# Variants of a minibinder against Myxococcus endodeoxyribonuclease RUS

The target is endodeoxyribonuclease RUS from Myxococcus.

Target sequence: MLSPQPAATPQVPSTTPPLAEVRLSLPWPPSGNRYWRSDRGATPHTSDEGKAYKAQVKASHMGQRALKGPVVLSATLYPPTRQKSDLGNRLKVLEDALELVAYLNDNQVRRYRDVAFADGAHGKAARVEVVLEGQEWATPAEVEAERVRRAEQARKRRATLARNRAAKKLDGLRVTPAVRRGGVA

Starting binder: QSIEKIIEVPTKKGIRTIRLYGYRKGDTSIFQLEINRKNLSEDDDEDYNNVFFSAISEIVRALQ

Here is the predicted structure of the unmutated complex.
């Protein structure tokens, strides 16, 4: 809420850095079930439809400055039909699609504020209106560094999955009656 | 109509609390949510995020 204090009643000087604000209109996102795929093997990845959505978001917002540090996300969703939407899955897709467009990493999203789901059927006007509030703009160098870092992490994850598939293929000569779930969440 | 939901999610760093508050405002449902993502690895975020987004969907359905 913007301050209603125009008239000269100083109580405490503000020490909060100025807010940086991003306002975006995004196309209606695919559901998470269509955005990510695992049916082409054991490797989860962004589907062709998901890649197209990410490209559309990026192309529609060329020149958008990215935020760094904690962000607060607000969104109003305007669905195409009156059928119930899975709002949570749609927001998960929006978070992913905004990486390297409006912020560096979706782990920057620390709060959701004023998330709304508009009633009615919006047809071709279906969209999501997003407001991001942050404290600081990332530089172009910081954006590029993050892009490079994430690409390297993705390569490392692919290499690990390839090793695991190779190990599983070798172990496929033996039947194991119980499989202990590994990994730490 | 308003709904508050408090969810405890076990993580490696202890139990994390998600607090969701939802209410209807005119023709829309309005939510105010806080999540703490400091110090979470990408792997730790998966379970927390799944609970978080599922809870949002549940509140929206309850406010319909």
């Amino acid at each position: 809420m913007l301050s209603p204090q125009p008239a000269a009643t100083p109580q405490v000087p503000s020490t909060t850095p100025p807010l940086a604000e991003v306002r975006l209109s995004l196309p209606w996102p695919p559901s998470g079930n269509r955005y990510w795929r695992s049916d082409r093997g054991a490797t989860p990845h962004t589907s062709d439809e998901g890649k197209a959505y990410k490209a559309q978001v990026k192309a529609s917002h060329m020149g958008q400055r990215a935020l760094k540090g904690p962000v607060v996300l607000s969104a109003t969703l305007y669905p195409p039909t009156r059928q119930k939407s899975d709002l949570g899955n749609r927001l998960k897709v929006l978070e992913d699609a905004l990486e390297l467009v409006a912020y560096l990493n979706d782990n920057q999203v620390r709060r959701y504020r004023d998330v709304a789901f508009a009633d009615g059927a919006h047809g071709k006007a279906a969209r999501v209106e997003v407001v991001l509030e942050g404290q600081e703009w990332a530089t172009p160098a910081e954006v590029e560094a993050e892009r490079v870092r994430r690409a390297e992490q993705a390569r490392k994850r692919r290499a690990t999955l390839a090793r695991n598939r190779a190990a599983k293929k070798l172990d496929g000569l033996r039947v194991t009656p119980a499989v202990r779930r590994g990994g730490v969440a | 109509q308003s709904i508050e939901k408090i969810i405890e999610v076990p993580t490696k760093k202890g139990i994390r609390t998600i607090r969701l508050y939802g209410y209807r405002k005119g023709d829309t449902s309005i939510f105010q949510l806080e999540i703490n993502r400091k110090n979470l690895s990408e792997d730790d975020d998966e379970d927390y995020n799944n609970v978080f987004f599922s809870a949002i969907s549940e509140i929206v359905r309850a406010l319909q």

Every structure and binding effect described here is computed, not measured.

## D43I

Binder D43, in the helix, makes no steady contact with the target. With D43I, the binder is predicted to bind more loosely, so the starting design remains the incumbent. The variant cannot be placed reliably on the target, and contacts do not explain the loss.

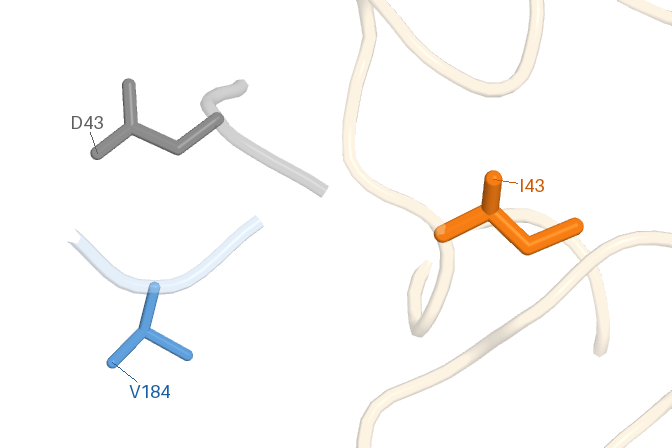
D43I laid onto the earlier design's pose, with the old side chain gray, the new one orange and target V184 blue. Only one of the repeated predictions is pictured each time, with dashes for its possible hydrogen bonds; the text counts only contacts that most of the models share.

## D45K

Binder D45, also in the helix, only grazes target N107. D45K is expected to improve binding and becomes the incumbent. The lysine forms a salt bridge with target D106 and both hydrogen-bonds to and rests against N107. Placing a positive charge beside a target carboxylate probably outweighs the contacts lost at binder R37 and N50.

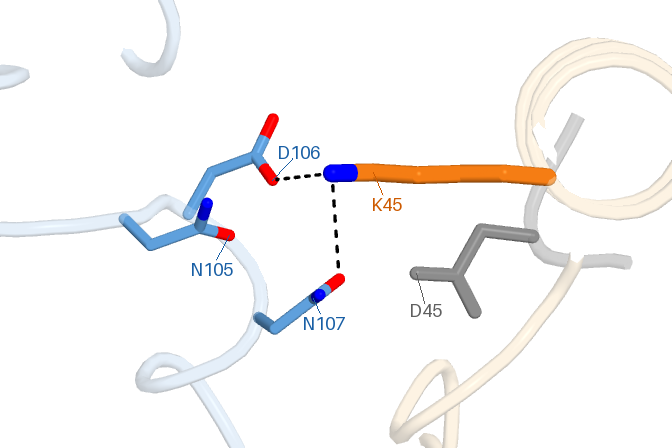
D45K beside target N105, D106 and N107.

## T28A

Binder T28, on the third strand, lies against target A116. T28A is computed to be about equivalent to the incumbent and is not kept. Alanine only brushes target A116 through D119, while binder N50 regains a hydrogen bond to target K92. The threonine seems to contribute little here.

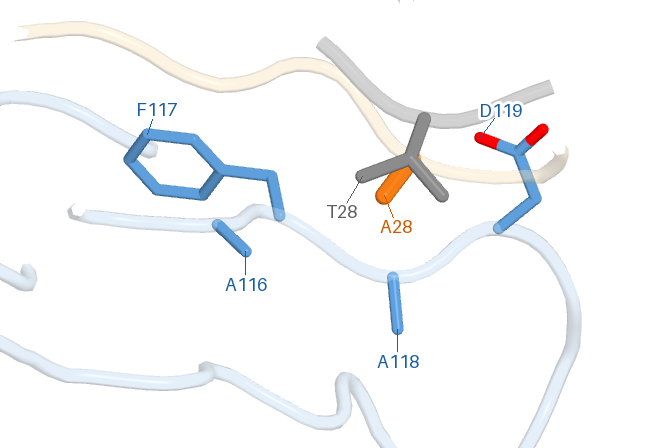
T28A beside target A116 through D119.

## F31S

Binder F31, on the third strand, meets target V115 through both its ring and a backbone hydrogen bond. Modelled in complex, F31S seems no different as a binder, and F31 stays. Serine loses the packing but retains the backbone bond, and binder E34 gains a salt bridge with target R111, which may compensate.

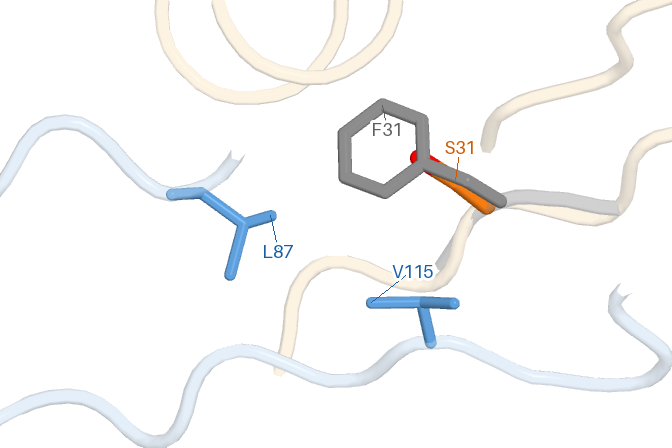
F31S with target L87 and V115.

## S57F

From the helix, binder S57 hydrogen-bonds to target D86 and the backbone of G88. The S57F change sharply decreases predicted affinity and is dropped. The ring rests on D86 but can make neither hydrogen bond, and binder I56 loses contact with target G88. A bulky group probably fits poorly where the helix approaches the target's backbone.

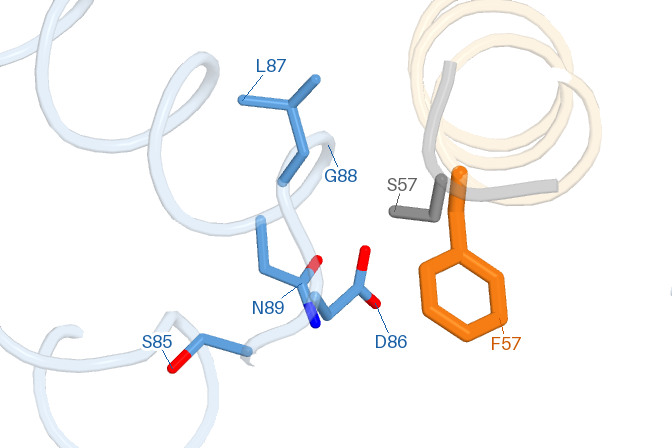
S57F against target S85 through N89.

## K45R

Binder K45 holds a salt bridge to target D106, plus a hydrogen bond and packing with N107. With K45R, the binder is predicted to bind more loosely, so lysine stays. Arginine preserves the salt bridge but loses both N107 contacts, suggesting that shape matters here as well as charge.

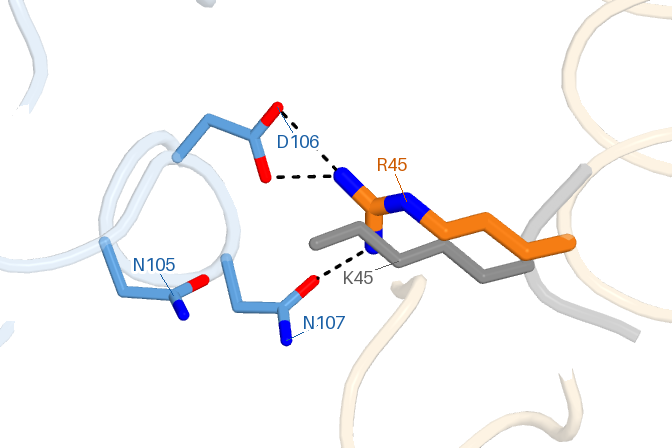
K45R beside target N105, D106 and N107.

## Q32W

Binder Q32, on the third strand, leans on target R113 and hydrogen-bonds to D114. Q32W is expected to leave binding much as it is and is not adopted. Tryptophan keeps the R113 contact and gives up the hydrogen bond, a loss perhaps offset by binder F31 now touching target L87.

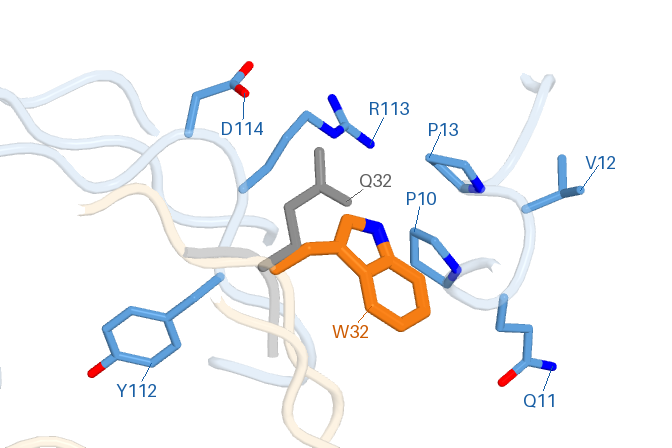
Q32W with target P10 through P13 and Y112 through D114.

## F52M

Binder F52, in the helix, sits against target Y112. F52M is computed to be far better than the incumbent and replaces it, carrying D45K along. Methionine only skims Y112, binder Q32 loses its packing with target R113, and binder S57 loses its bond to target D86. The contacts do not explain the gain, though a flexible side chain might let the helix settle more comfortably.

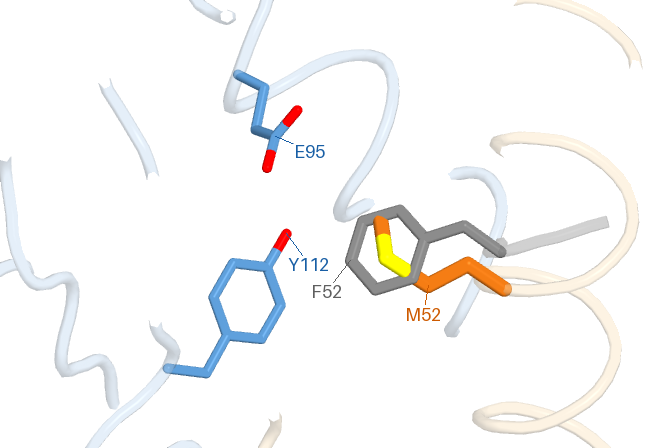
F52M near target E95 and Y112.

## Q32I

In the new incumbent, binder Q32 has only glancing contact with target Y112, R113 and D114. The modelled Q32I variant appears to be a weaker binder and is set aside. Isoleucine makes similarly faint contact with target R111 through R113. The cause is unclear, particularly as tryptophan is tolerated here in the earlier background.

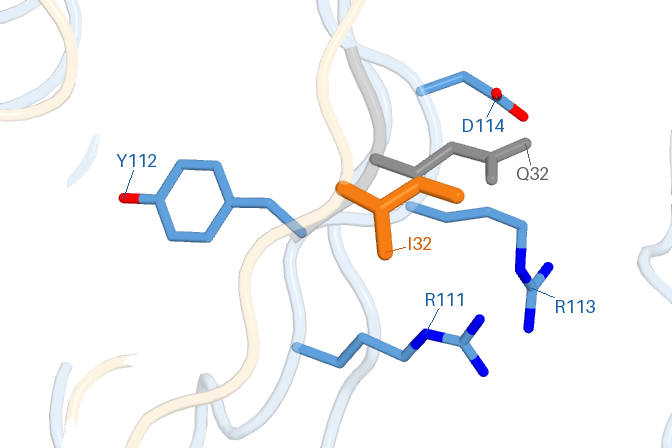
Q32I alongside target R111 through D114.

## T28A on the D45K/F52M background

Binder T28 now rests against target F117 and A118. Here T28A increases predicted affinity and joins the incumbent. Alanine again only brushes target A116 through D119, so no new contact accounts for the gain. The same change is neutral before F52M, which suggests that its effect depends on how the rest of the binder sits.

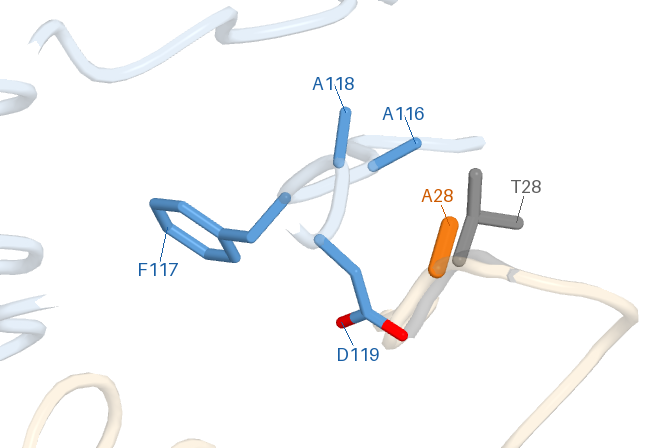
T28A with target A116, F117, A118 and D119.

## I35V

Binder I35, in the loop after the third strand, pairs its backbone with target R110 and nestles against R110 and Y112. With I35V, the binder is predicted to bind more loosely, and I35 stays. Valine retains those contacts and binder R37 gains some, but binder K45 lets go of target N107 and binder I56 of target L91. The shorter side chain may shift the binder unfavorably.

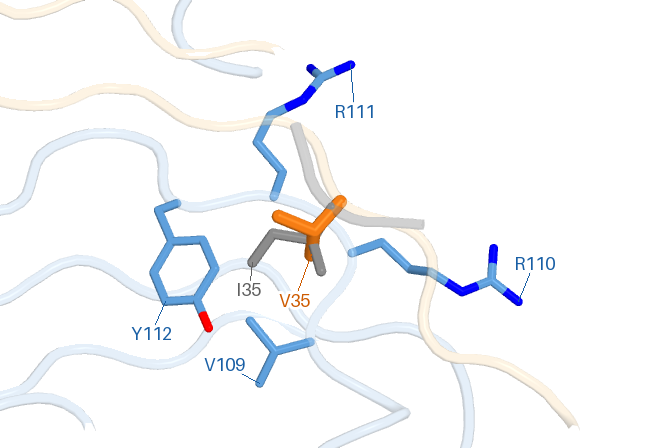
I35V alongside target V109 through Y112.

## R24K

Binder R24, on the second strand, forms a salt bridge with target D119. R24K is expected to weaken binding and is not kept. Lysine finds no lasting partner, binder D27 loses its backbone bond to D119, and binder F31 and I56 trade target F117 for L87. Arginine's longer reach and forked tip probably secure this end of the interface.

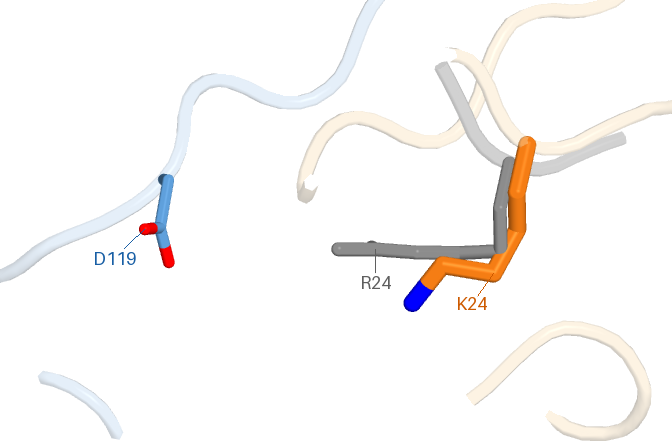
R24K near target D119.

## A28L

Binder A28 lightly touches target A116 through D119. A28L is computed to be roughly equivalent to the incumbent, so alanine stays. Leucine adds packing against target A116 and A118, while binder I56 gains packing with target Y112 and binder E34 loses it with target R111. There appears to be room for a larger group but no net reward.

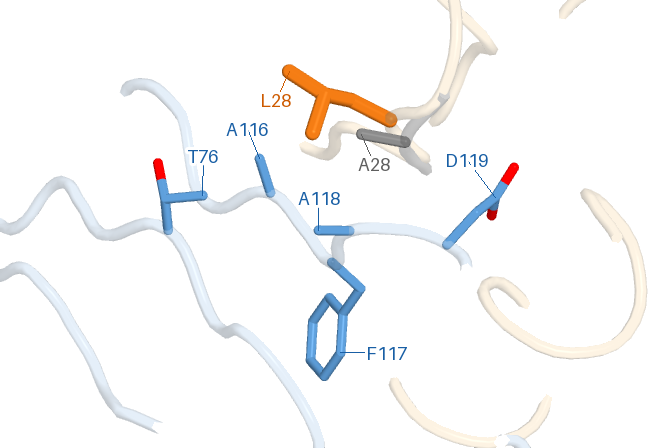
A28L with target T76 and A116 through D119.

## R24I

This change replaces binder R24, the salt-bridge partner of target D119, with a branched hydrocarbon. The modelled R24I variant appears to be a much weaker binder and is dropped. Isoleucine makes no steady target contact, and the losses include the bonds from binder D27 to D119 and binder Q32 to target D114. Lysine also loses the bridge, but its charge may soften the penalty.

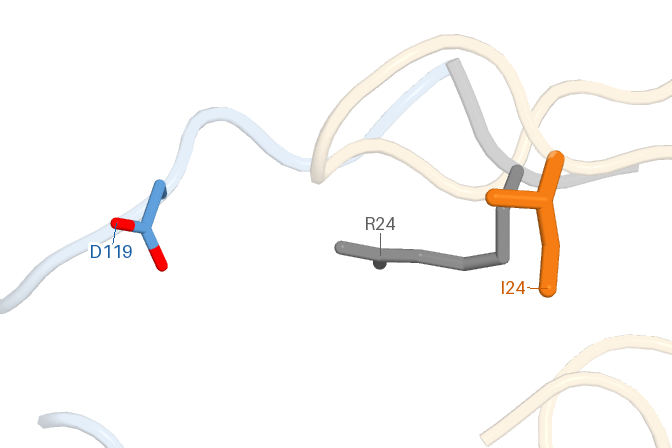
R24I near target D119.

## E46D

Binder E46, in the helix, forms a salt bridge with target K92. E46D leaves predicted affinity essentially unaltered, and the incumbent stands. The shorter aspartate has no lasting contact with the target, so this bridge seems dispensable, as solvent-exposed ion pairs often are.

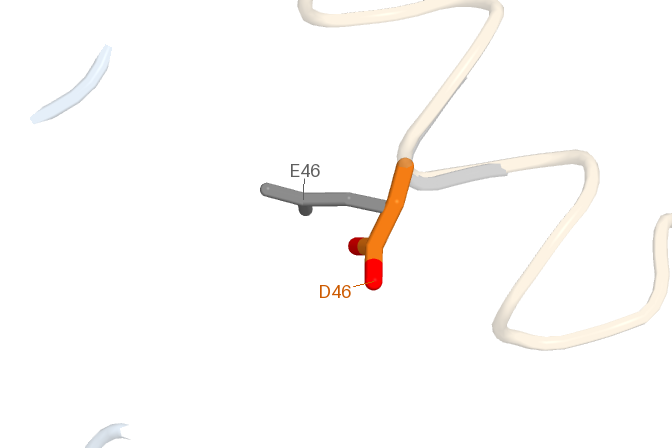
E46D with the old binder laid onto the new pose and no target residue close enough to draw.

## D27S

Binder D27, in the loop before the third strand, touches target D119 and shares a backbone hydrogen bond with it, bringing like charges together. With D27S, the binder is predicted to bind much like the incumbent, which stays. Serine keeps the bond and the packing without the charge, suggesting that the repulsion costs little.

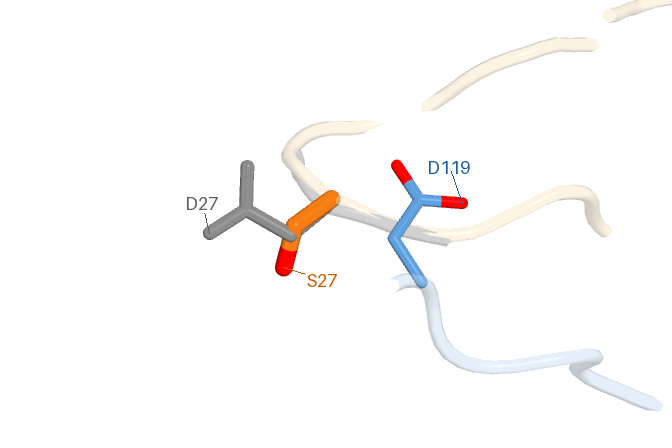
D27S beside target D119.

## L33A

Binder L33, on the third strand, lies against target Y112 and pairs with its backbone. L33A is expected to leave binding about as it is and is not carried forward. Alanine keeps both interactions. Binder I56 shifts from target F117 to Y112, and binder E34 loses its hold on target R111. The backbone probably matters more here than the side chain.

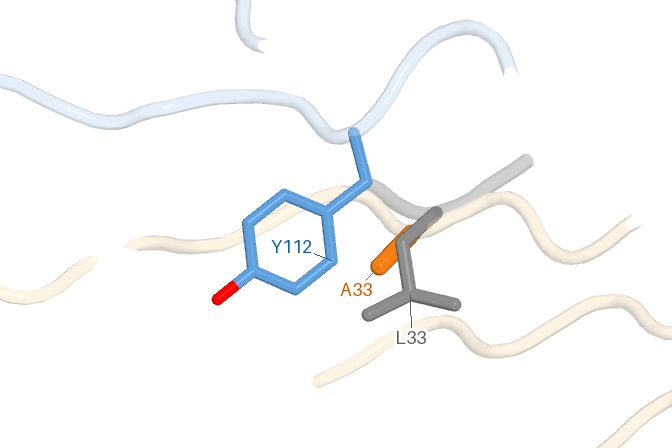
L33A beside target Y112.

## T28A/D45K/F52M

The best design overall carries T28A/D45K/F52M. It is predicted to bind far better than the start, with a confidently modelled interface.

Final binder: QSIEKIIEVPTKKGIRTIRLYGYRKGDASIFQLEINRKNLSEDDKEDYNNVMFSAISEIVRALQ

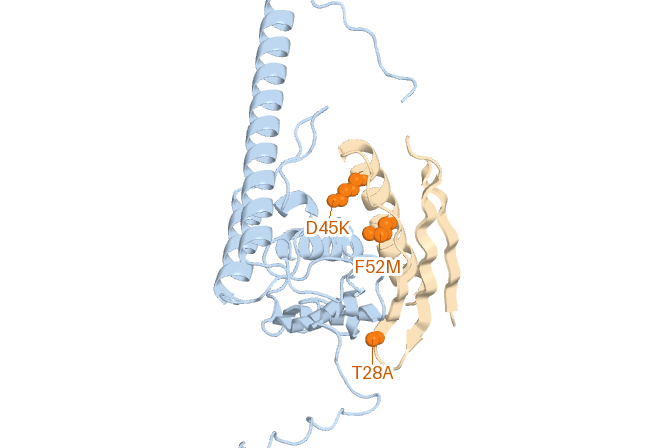
The final complex, with the target pale blue, the binder pale orange and the side chains that differ from the start as orange spheres.

The predictions favor a binder whose third strand and flanking loops pair with the target's backbone: binder positions 27, 29, 31, 33 and 35 bond to target D119, F117, V115, Y112 and R110, respectively. Positions 27, 31 and 33 each tolerate a smaller side chain when changed singly. Alongside, binder F53, I56 and V60 cover the target patch around G88, L91 and F117, and binder R37 forms a salt bridge with target E95, though no variant tests these residues.

Among the binder's side chains, the predictions favor arginine at 24 for target D119, lysine at 45 for target D106 and N107, and a small hydrogen-bonding serine at 57 for target G88. They also prefer methionine over phenylalanine at 52, isoleucine over valine at 35 and, with M52 present, alanine or leucine over threonine at 28.

Above all, they argue against a bulky ring at binder position 57 and isoleucine at 24. Isoleucine at 32 or 43 also lowers predicted binding, as does exchanging arginine and lysine at either 24 or 45, where matching the charge alone appears insufficient.